Designing a minibinder against a Luteimonas DUF4189 protein

The target is a DUF4189 domain-containing protein from Luteimonas, possibly just one domain of it. Its site spans several strands, with neighboring loops and helices, and mixes aromatic, polar and charged side chains.

Target sequence: MLFLATGFASAQTACPQGVAAGSAQCGPSSLVNPGSAADYVQPVPKIKWESSWGAIASDNKGIFGILTDLPSRRSAKKAAVEECRRRGGDGCSVNLVFKNQCAAVGASDENAFASGAPTIEEATARAMQRCRTANGEGECRVFYAGCSMAKRVW

Starting binder: SLLDQAYGVAALILTEEQKERFRDLQAEVARYRAGRATADNVEKMIDEVQFDVMNRAAELGAAEELRQFNRLYSDFQQEISPAIEAAARA

Predicted complex (target, then binder):
């Protein structure tokens, strides 16, 4: 009855689903402690981030190696090329490196286009637009879409 | 440039100390393009600025500024490390 519905019906601070601690939408703001805000601003915990890398490699003959959530540019590039080779690619090289964002591949029978963007939706739209511009409407499909997002560590 | 446009958005919310770090990034990118700086140092500074903006946006509830910054910043990063078209034919 009582404390279950109060999150949205009462005048309390709410942490709706998935709202991170320390965000402007959740948690007390030390700036709402009047009377000494300049001298007594209660610290809000600072979010600590680590970068997350991904890479897309190809042999330019239809074999891809795609890896995400790797700790460095070098490890992401290496892992993507190794995966491309493991899948039978010949002459694999990196097409795209991305970090803290999303990437997609739009492909036709003739070629493929990798694009990065802050969201899957934007990355997919960019990759598909590049593919359609090169090949025409209806010739392209989403081959891959995924993300390597910065990781909260504190 | 894209980085300057990103600065214009970030400066709406960044502290003066964070703006100085952003201007340091702008200078380092210029050195990098002239062949006088390493990619590793530019990458480190790119991350530091991105995290400053993310944290400051969270402090202020500046979700729209963060979205605008992220789009420009993503385009900037791709400008300095462009994708290579892949051929897919058998």

The 90-residue binder approaches the site with its third and fourth helices. All structures and binding outcomes here come from computed predictions, with nothing measured. Each variant is built on and compared with the reference, the best design so far, initially the starting binder.

1. Problem: True or false: p.Phe51Met + p.Gln78Met is predicted to outperform the reference. Solution: False, it would underperform. In binder helix 3, Met51 still meets target Trp49, but without an aromatic ring. In helix 4, Met78 trades glutamine's hydrogen bond to the target's Gly116 backbone for contact with target Leu96. Either loss could be responsible.

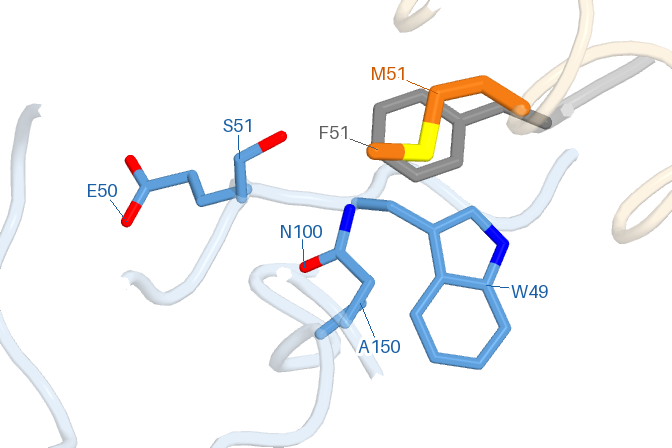
The p.Phe51Met change near target Trp49 and Ser51, with the old side chain gray, the new one orange and target residues blue. These views use one predicted model apiece and draw its polar contacts as dashes; only those that persist from model to model count as bonds in the text.

2. Problem: Where does p.Asn70Asp stand in predicted binding? Solution: Behind the reference. Both side chains at this helix 4 position rest against target Pro118, but the binder shifts. A negative charge may suit that nonpolar ring poorly, though the contacts do not settle the cause.

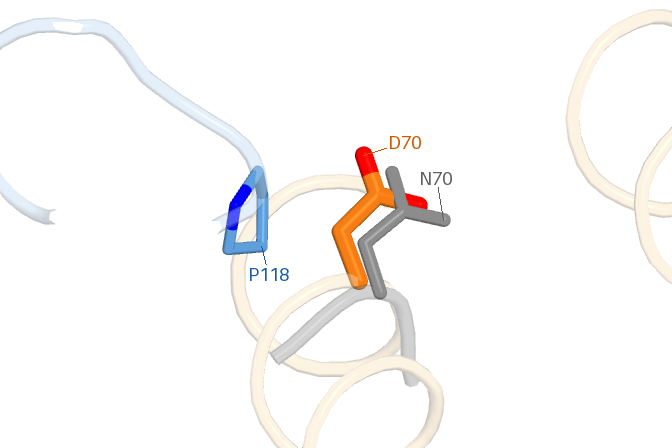
The p.Asn70Asp change beside target Pro118.

3. Problem: Is p.Asp47Gln + p.Asn70Gln a predicted upgrade? Solution: No, a large downgrade, with no reliable placement on the target. In the reference, binder Asp47 in helix 3 hydrogen-bonds to target Ser51 and forms a salt bridge with target Lys99. Neutral glutamine cannot form that bridge, but the simultaneous lengthening at position 70 leaves the blame uncertain.

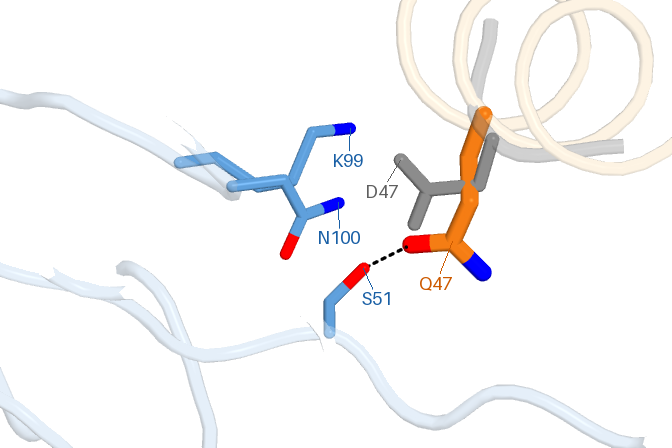
The p.Asp47Gln change with target Ser51, Lys99 and Asn100.

4. Problem: Could p.Asp47Leu + p.Leu60Met cost the binder some of its modelled grip? Solution: Yes, the grip loosens sharply, and no dependable arrangement emerges. Binder Leu60, in helix 3, has no consistent target contact to lose. Suspicion therefore falls on Leu47, which offers neither aspartate's charge nor its hydrogen bonding.

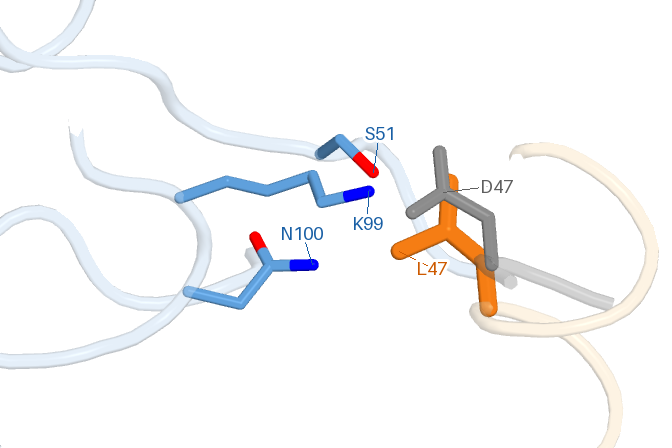
The p.Asp47Leu change with target Ser51, Lys99 and Asn100.

5. Problem: True or false: p.Asp47Ala would beat the reference in predicted binding. Solution: False, it would fall far short. Binder Ala47 only grazes target Ser51 and Lys99, and a new salt bridge from binder Glu85 to target Arg130 does not compensate. This single change isolates position 47, whose carboxylate appears to anchor helix 3.

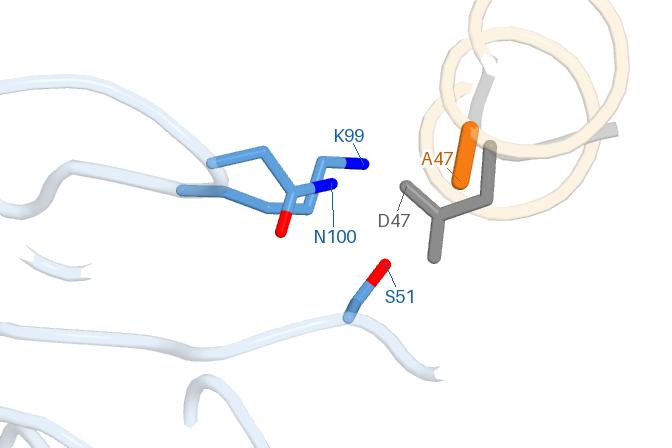
The p.Asp47Ala change with target Ser51, Lys99 and Asn100.

6. Problem: Where does the prediction place p.Glu43Asp? Solution: Ahead of the reference, which it replaces. The shorter acid in helix 3 keeps its contact with target Trp53 and salt bridge to target Arg73, adding a backbone-mediated hydrogen bond with target Lys99. Binder Phe51, Ile84 and Ala88 gain contacts with target Ser51, Asn95 and Glu110, respectively. Removing one methylene may let the binder sit closer.

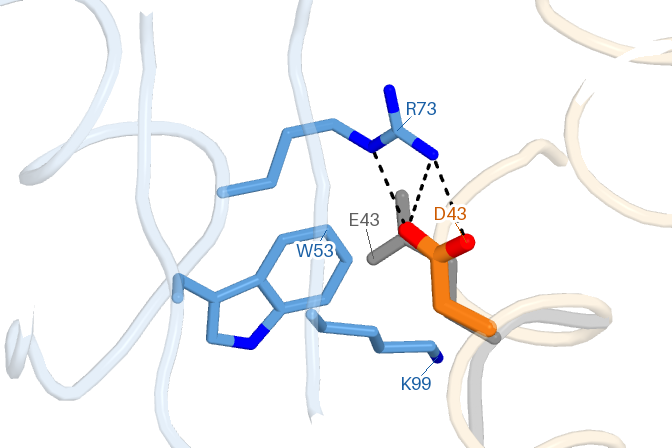
The p.Glu43Asp change with target Trp53, Arg73 and Lys99.

7. Problem: Is p.Asn70Gln + p.Ala90Glu an expected upgrade? Solution: No, more of a sidegrade, and it is not kept. Binder Gln70 still touches target Pro118, pointing to position 47 as the trouble in variant 3. At the binder's tip, Glu90 exchanges a backbone hydrogen bond with target Lys61 for contacts with target Asp109 and Glu110, while binder Ala88 loses Glu110. Repulsion between acids may offset the added contact.

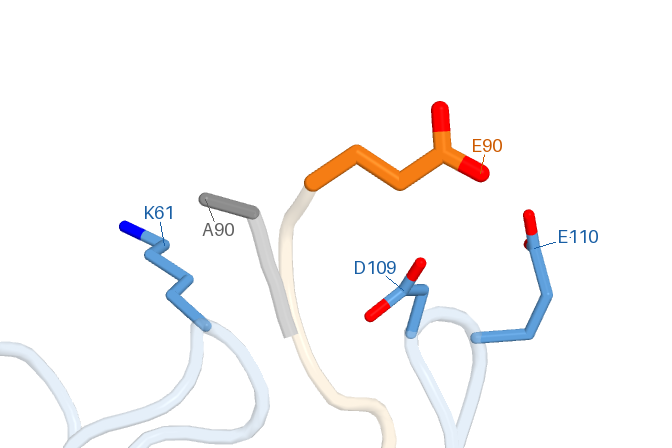
The p.Ala90Glu change with target Lys61, Asp109 and Glu110.

8. Problem: Could p.Glu85Asp + p.Ala88Leu loosen the predicted grip? Solution: No, the grip tightens, and this becomes the reference. Both positions lie in the binder's tail loop. Ala88 touches only target Glu110, whereas Leu88 nestles among target Gly62, Phe64 and Asp109 through Ala112, adding a backbone hydrogen bond with Gly62. Binder Asp85 keeps target Phe113 and trades a hydrogen bond to Asn111 for one to Asn95 and a salt bridge with Arg130. Binder Arg89 also engages target Asp109. This variant alone cannot divide the credit.

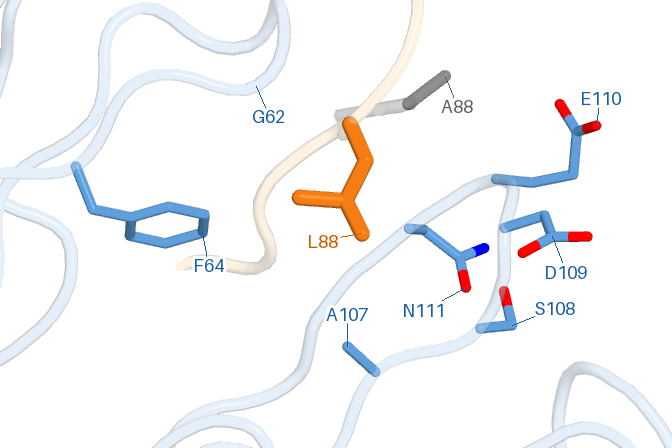
The p.Ala88Leu change among target Gly62, Phe64 and Ala107 through Asn111.

9. Problem: True or false: p.Ala27Arg is expected to outperform the reference. Solution: False, the two would tie, so the reference stays. Neither residue at this position in binder helix 2 contacts the target consistently, so the added charge presumably finds no partner there.

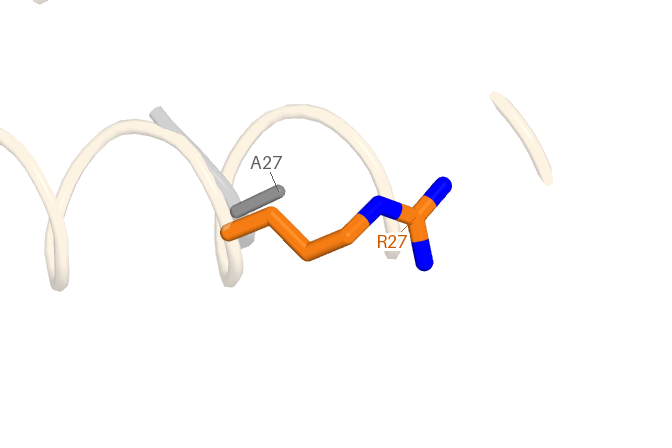
The p.Ala27Arg change, with no target residue near enough to draw.

10. Problem: Where does p.Ala58Leu + p.Asp85Glu stand in modelled binding? Solution: Level with the reference, which stays. In helix 3, Leu58 just brushes target Ile47 and Trp49, where alanine has no lasting contact. Binder Glu85 keeps target Phe113 and regains Asn111, giving up Asn95 and Arg130. Unless the changes cancel, either acid serves, suggesting that Leu88 supplies much of variant 8's gain.

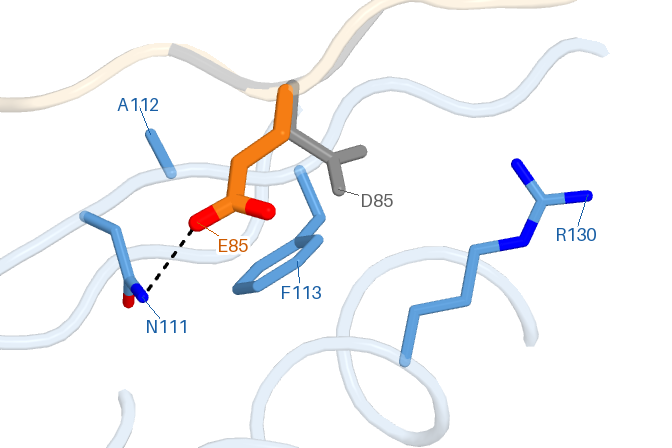
The p.Asp85Glu change with target Asn111, Ala112, Phe113 and Arg130.

11. Problem: Is p.Ala83Leu + p.Ala87Arg a predicted upgrade? Solution: No, a downgrade. In the binder's tail, Ala83 skims several target residues, while Leu83 settles against target Leu96. Binder Arg87 keeps a backbone hydrogen bond to target Asn60 and adds one with Lys61, but loses alanine's packing on Asn60. The extra bulk may fit poorly, though these contacts offer no clear explanation.

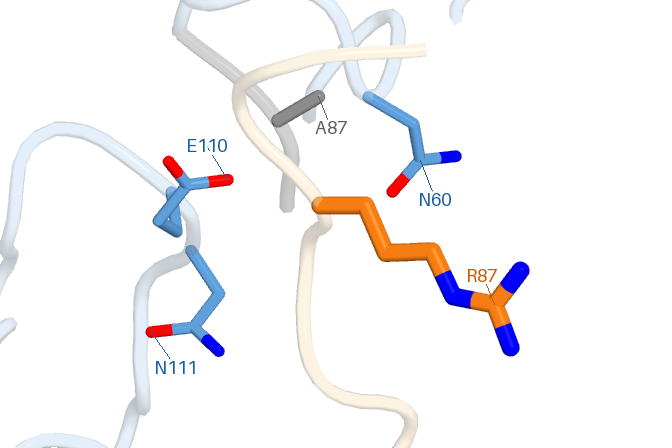
The p.Ala87Arg change with target Asn60, Glu110 and Asn111.

12. Problem: Could p.Met54Glu cost the binder some of its computed grip? Solution: Yes, a great deal, and its position on the target becomes uncertain. Binder Met54, in helix 3, lies against target Trp49. Glutamate probably fails here because covering a charge with a tryptophan ring strips away water without supplying a counter-charge.

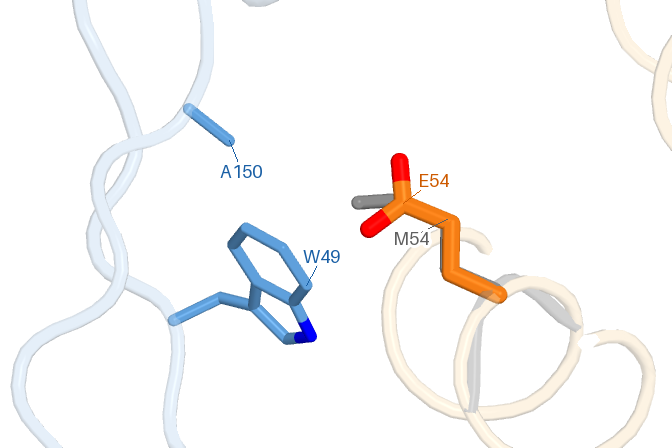
The p.Met54Glu change near target Trp49 and Ala150, overlaid on the earlier design's pose.

13. Problem: True or false: p.Phe51Leu would outperform the reference in predicted binding. Solution: False, it would do far worse, with no trustworthy binding arrangement. Binder Phe51 presses on target Trp49 and Ser51. Leucine is also hydrophobic, so the flat ring itself seems to matter, consistent with the methionine in variant 1.

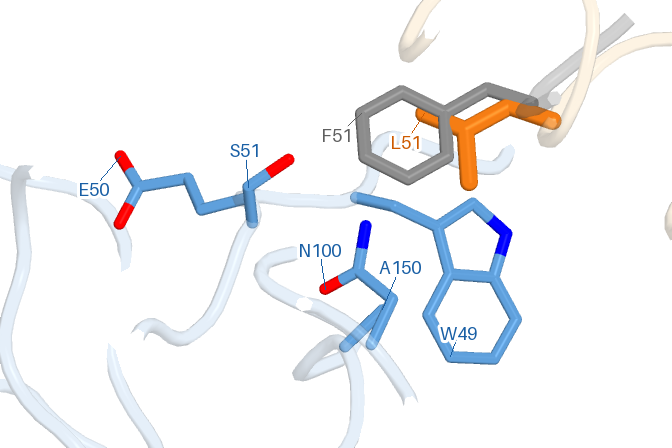
The p.Phe51Leu change near target Trp49, Glu50 and Ser51.

14. Problem: Where does the prediction put p.Leu88Glu? Solution: Behind the reference. Binder Glu88 retains none of leucine's contacts, the binder shifts, and its Ile84, Asp85 and Ala86 lose contacts with target Asn95, Phe113 and Phe64, respectively. An acid probably suits neither target Phe64 nor the acidic Asp109 and Glu110, and leucine appears to pin the whole tail.

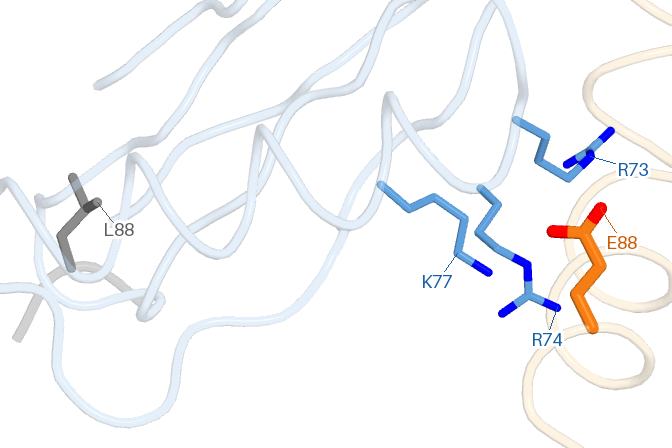
The p.Leu88Glu change near target Arg73, Arg74 and Lys77, with the old binder overlaid on the new pose.

15. Problem: Is p.Ala63Ser an upgrade in modelled binding? Solution: No, a sidegrade that leaves the reference in place. This position in binder helix 4 makes no regular target contact with either residue, so the extra hydroxyl likely has little to act on.

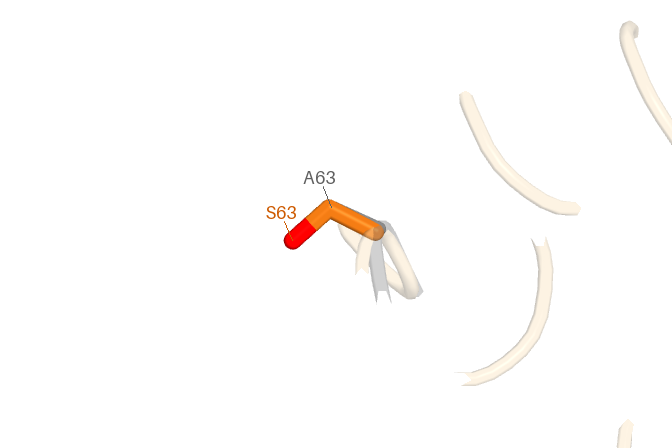
The p.Ala63Ser change, with no target residue close enough to show.

16. Problem: Could p.Pro82Leu + p.Arg89Tyr weaken the expected grip? Solution: Yes, the grip loosens. In the binder's tail, Pro82 grazes target Asn95 and Arg89 hydrogen-bonds to the backbone of target Asp109; neither replacement holds a contact. The binder shifts, its Ser81 and Asp85 reaching target Arg73 and Lys77 as contacts with target Asn95 and Phe113 disappear. Losing proline's stiffness or arginine's charge could each unseat the tail.

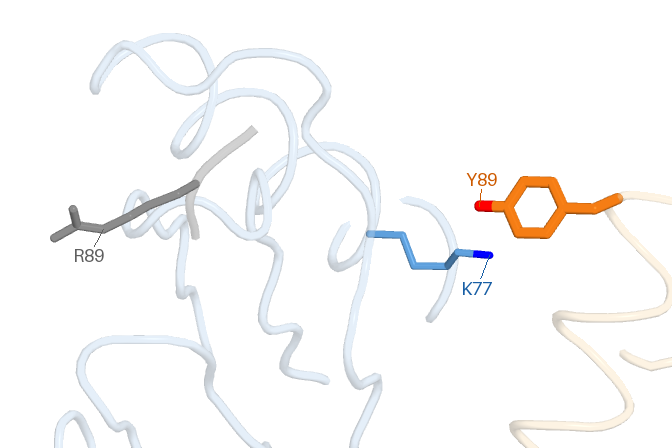
The p.Arg89Tyr change near target Lys77, with the old binder overlaid on the new pose.

17. Problem: True or false: p.Phe51Pro is predicted to outperform the reference. Solution: False, it would trail badly and find no convincing placement. Proline removes the ring that meets target Trp49 and Ser51. Lacking a backbone amide hydrogen, it may also distort binder helix 3.

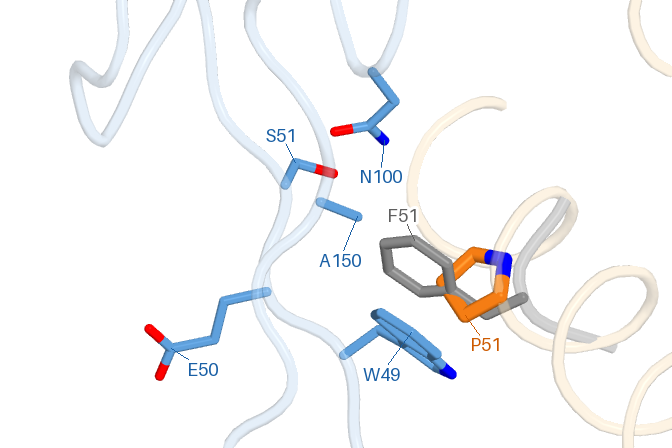
The p.Phe51Pro change near target Trp49, Glu50 and Ser51.

18. Problem: Where does p.Asn55Leu + p.Leu88Tyr stand in predicted binding? Solution: Far behind the reference. In helix 3, Asn55 hydrogen-bonds to target Trp49 and the Ile47 backbone, which leucine merely brushes. Binder Tyr88, perhaps too large for leucine's niche, holds no contact. The binder shifts, its tail moving from target Asn95 and Phe113 toward Arg73. Both changes may contribute.

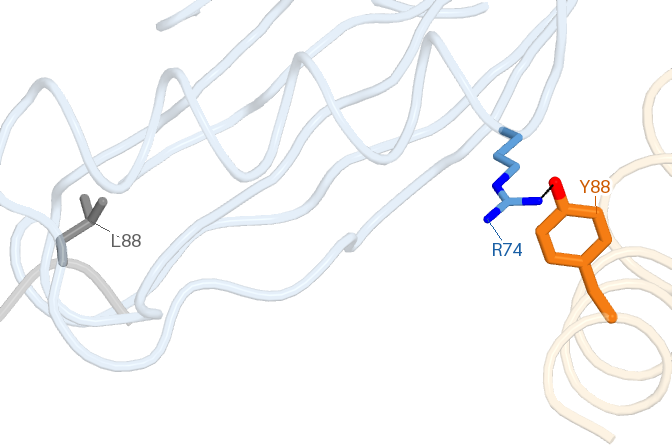
The p.Leu88Tyr change near target Arg74, with the old binder overlaid on the new pose.

The best design is variant 8, carrying p.Glu43Asp + p.Glu85Asp + p.Ala88Leu. It is predicted to bind far better than the starting binder, with a confidently modelled interface.

Final binder: SLLDQAYGVAALILTEEQKERFRDLQAEVARYRAGRATADNVDKMIDEVQFDVMNRAAELGAAEELRQFNRLYSDFQQEISPAIDAALRA

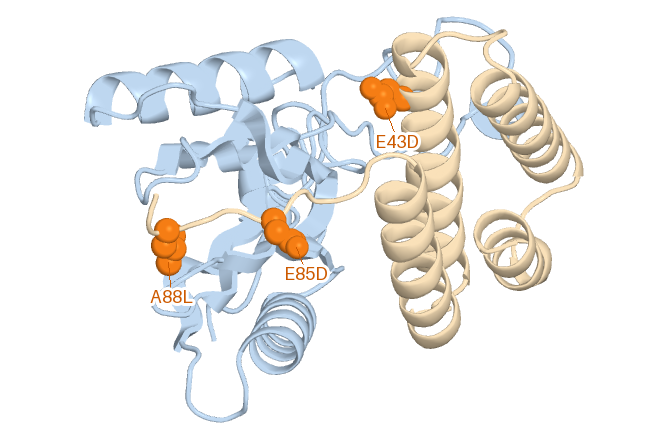
The final complex, with the target pale blue, the binder pale orange and side chains that differ from the start as orange spheres.

The predictions favor a binder whose helix 3 presents two short acids: Asp43 for target Arg73 and Asp47 for target Ser51 and Lys99. Around target Trp49, they favor aromatic Phe51, nonpolar Met54 and, less certainly, hydrogen-bonding Asn55. Helix 4 contributes polar contacts, with Ser74 meeting target Gln101 and Gln78 meeting target Gly116, while Arg71 and Asp75 pair with target Glu122 and Arg126, though none of these is tested alone. In the tail, the predictions favor Leu88 beside target Phe64, accept either acid at 85, and tentatively support keeping Pro82, Arg89 and the alanines at 83 and 87.

They disfavor neutralizing binder position 47, removing the ring at 51, and placing an acid at 54, 70 or 88. The changes tried at binder positions 27 and 63, which lack consistent target contact, bring no predicted gain.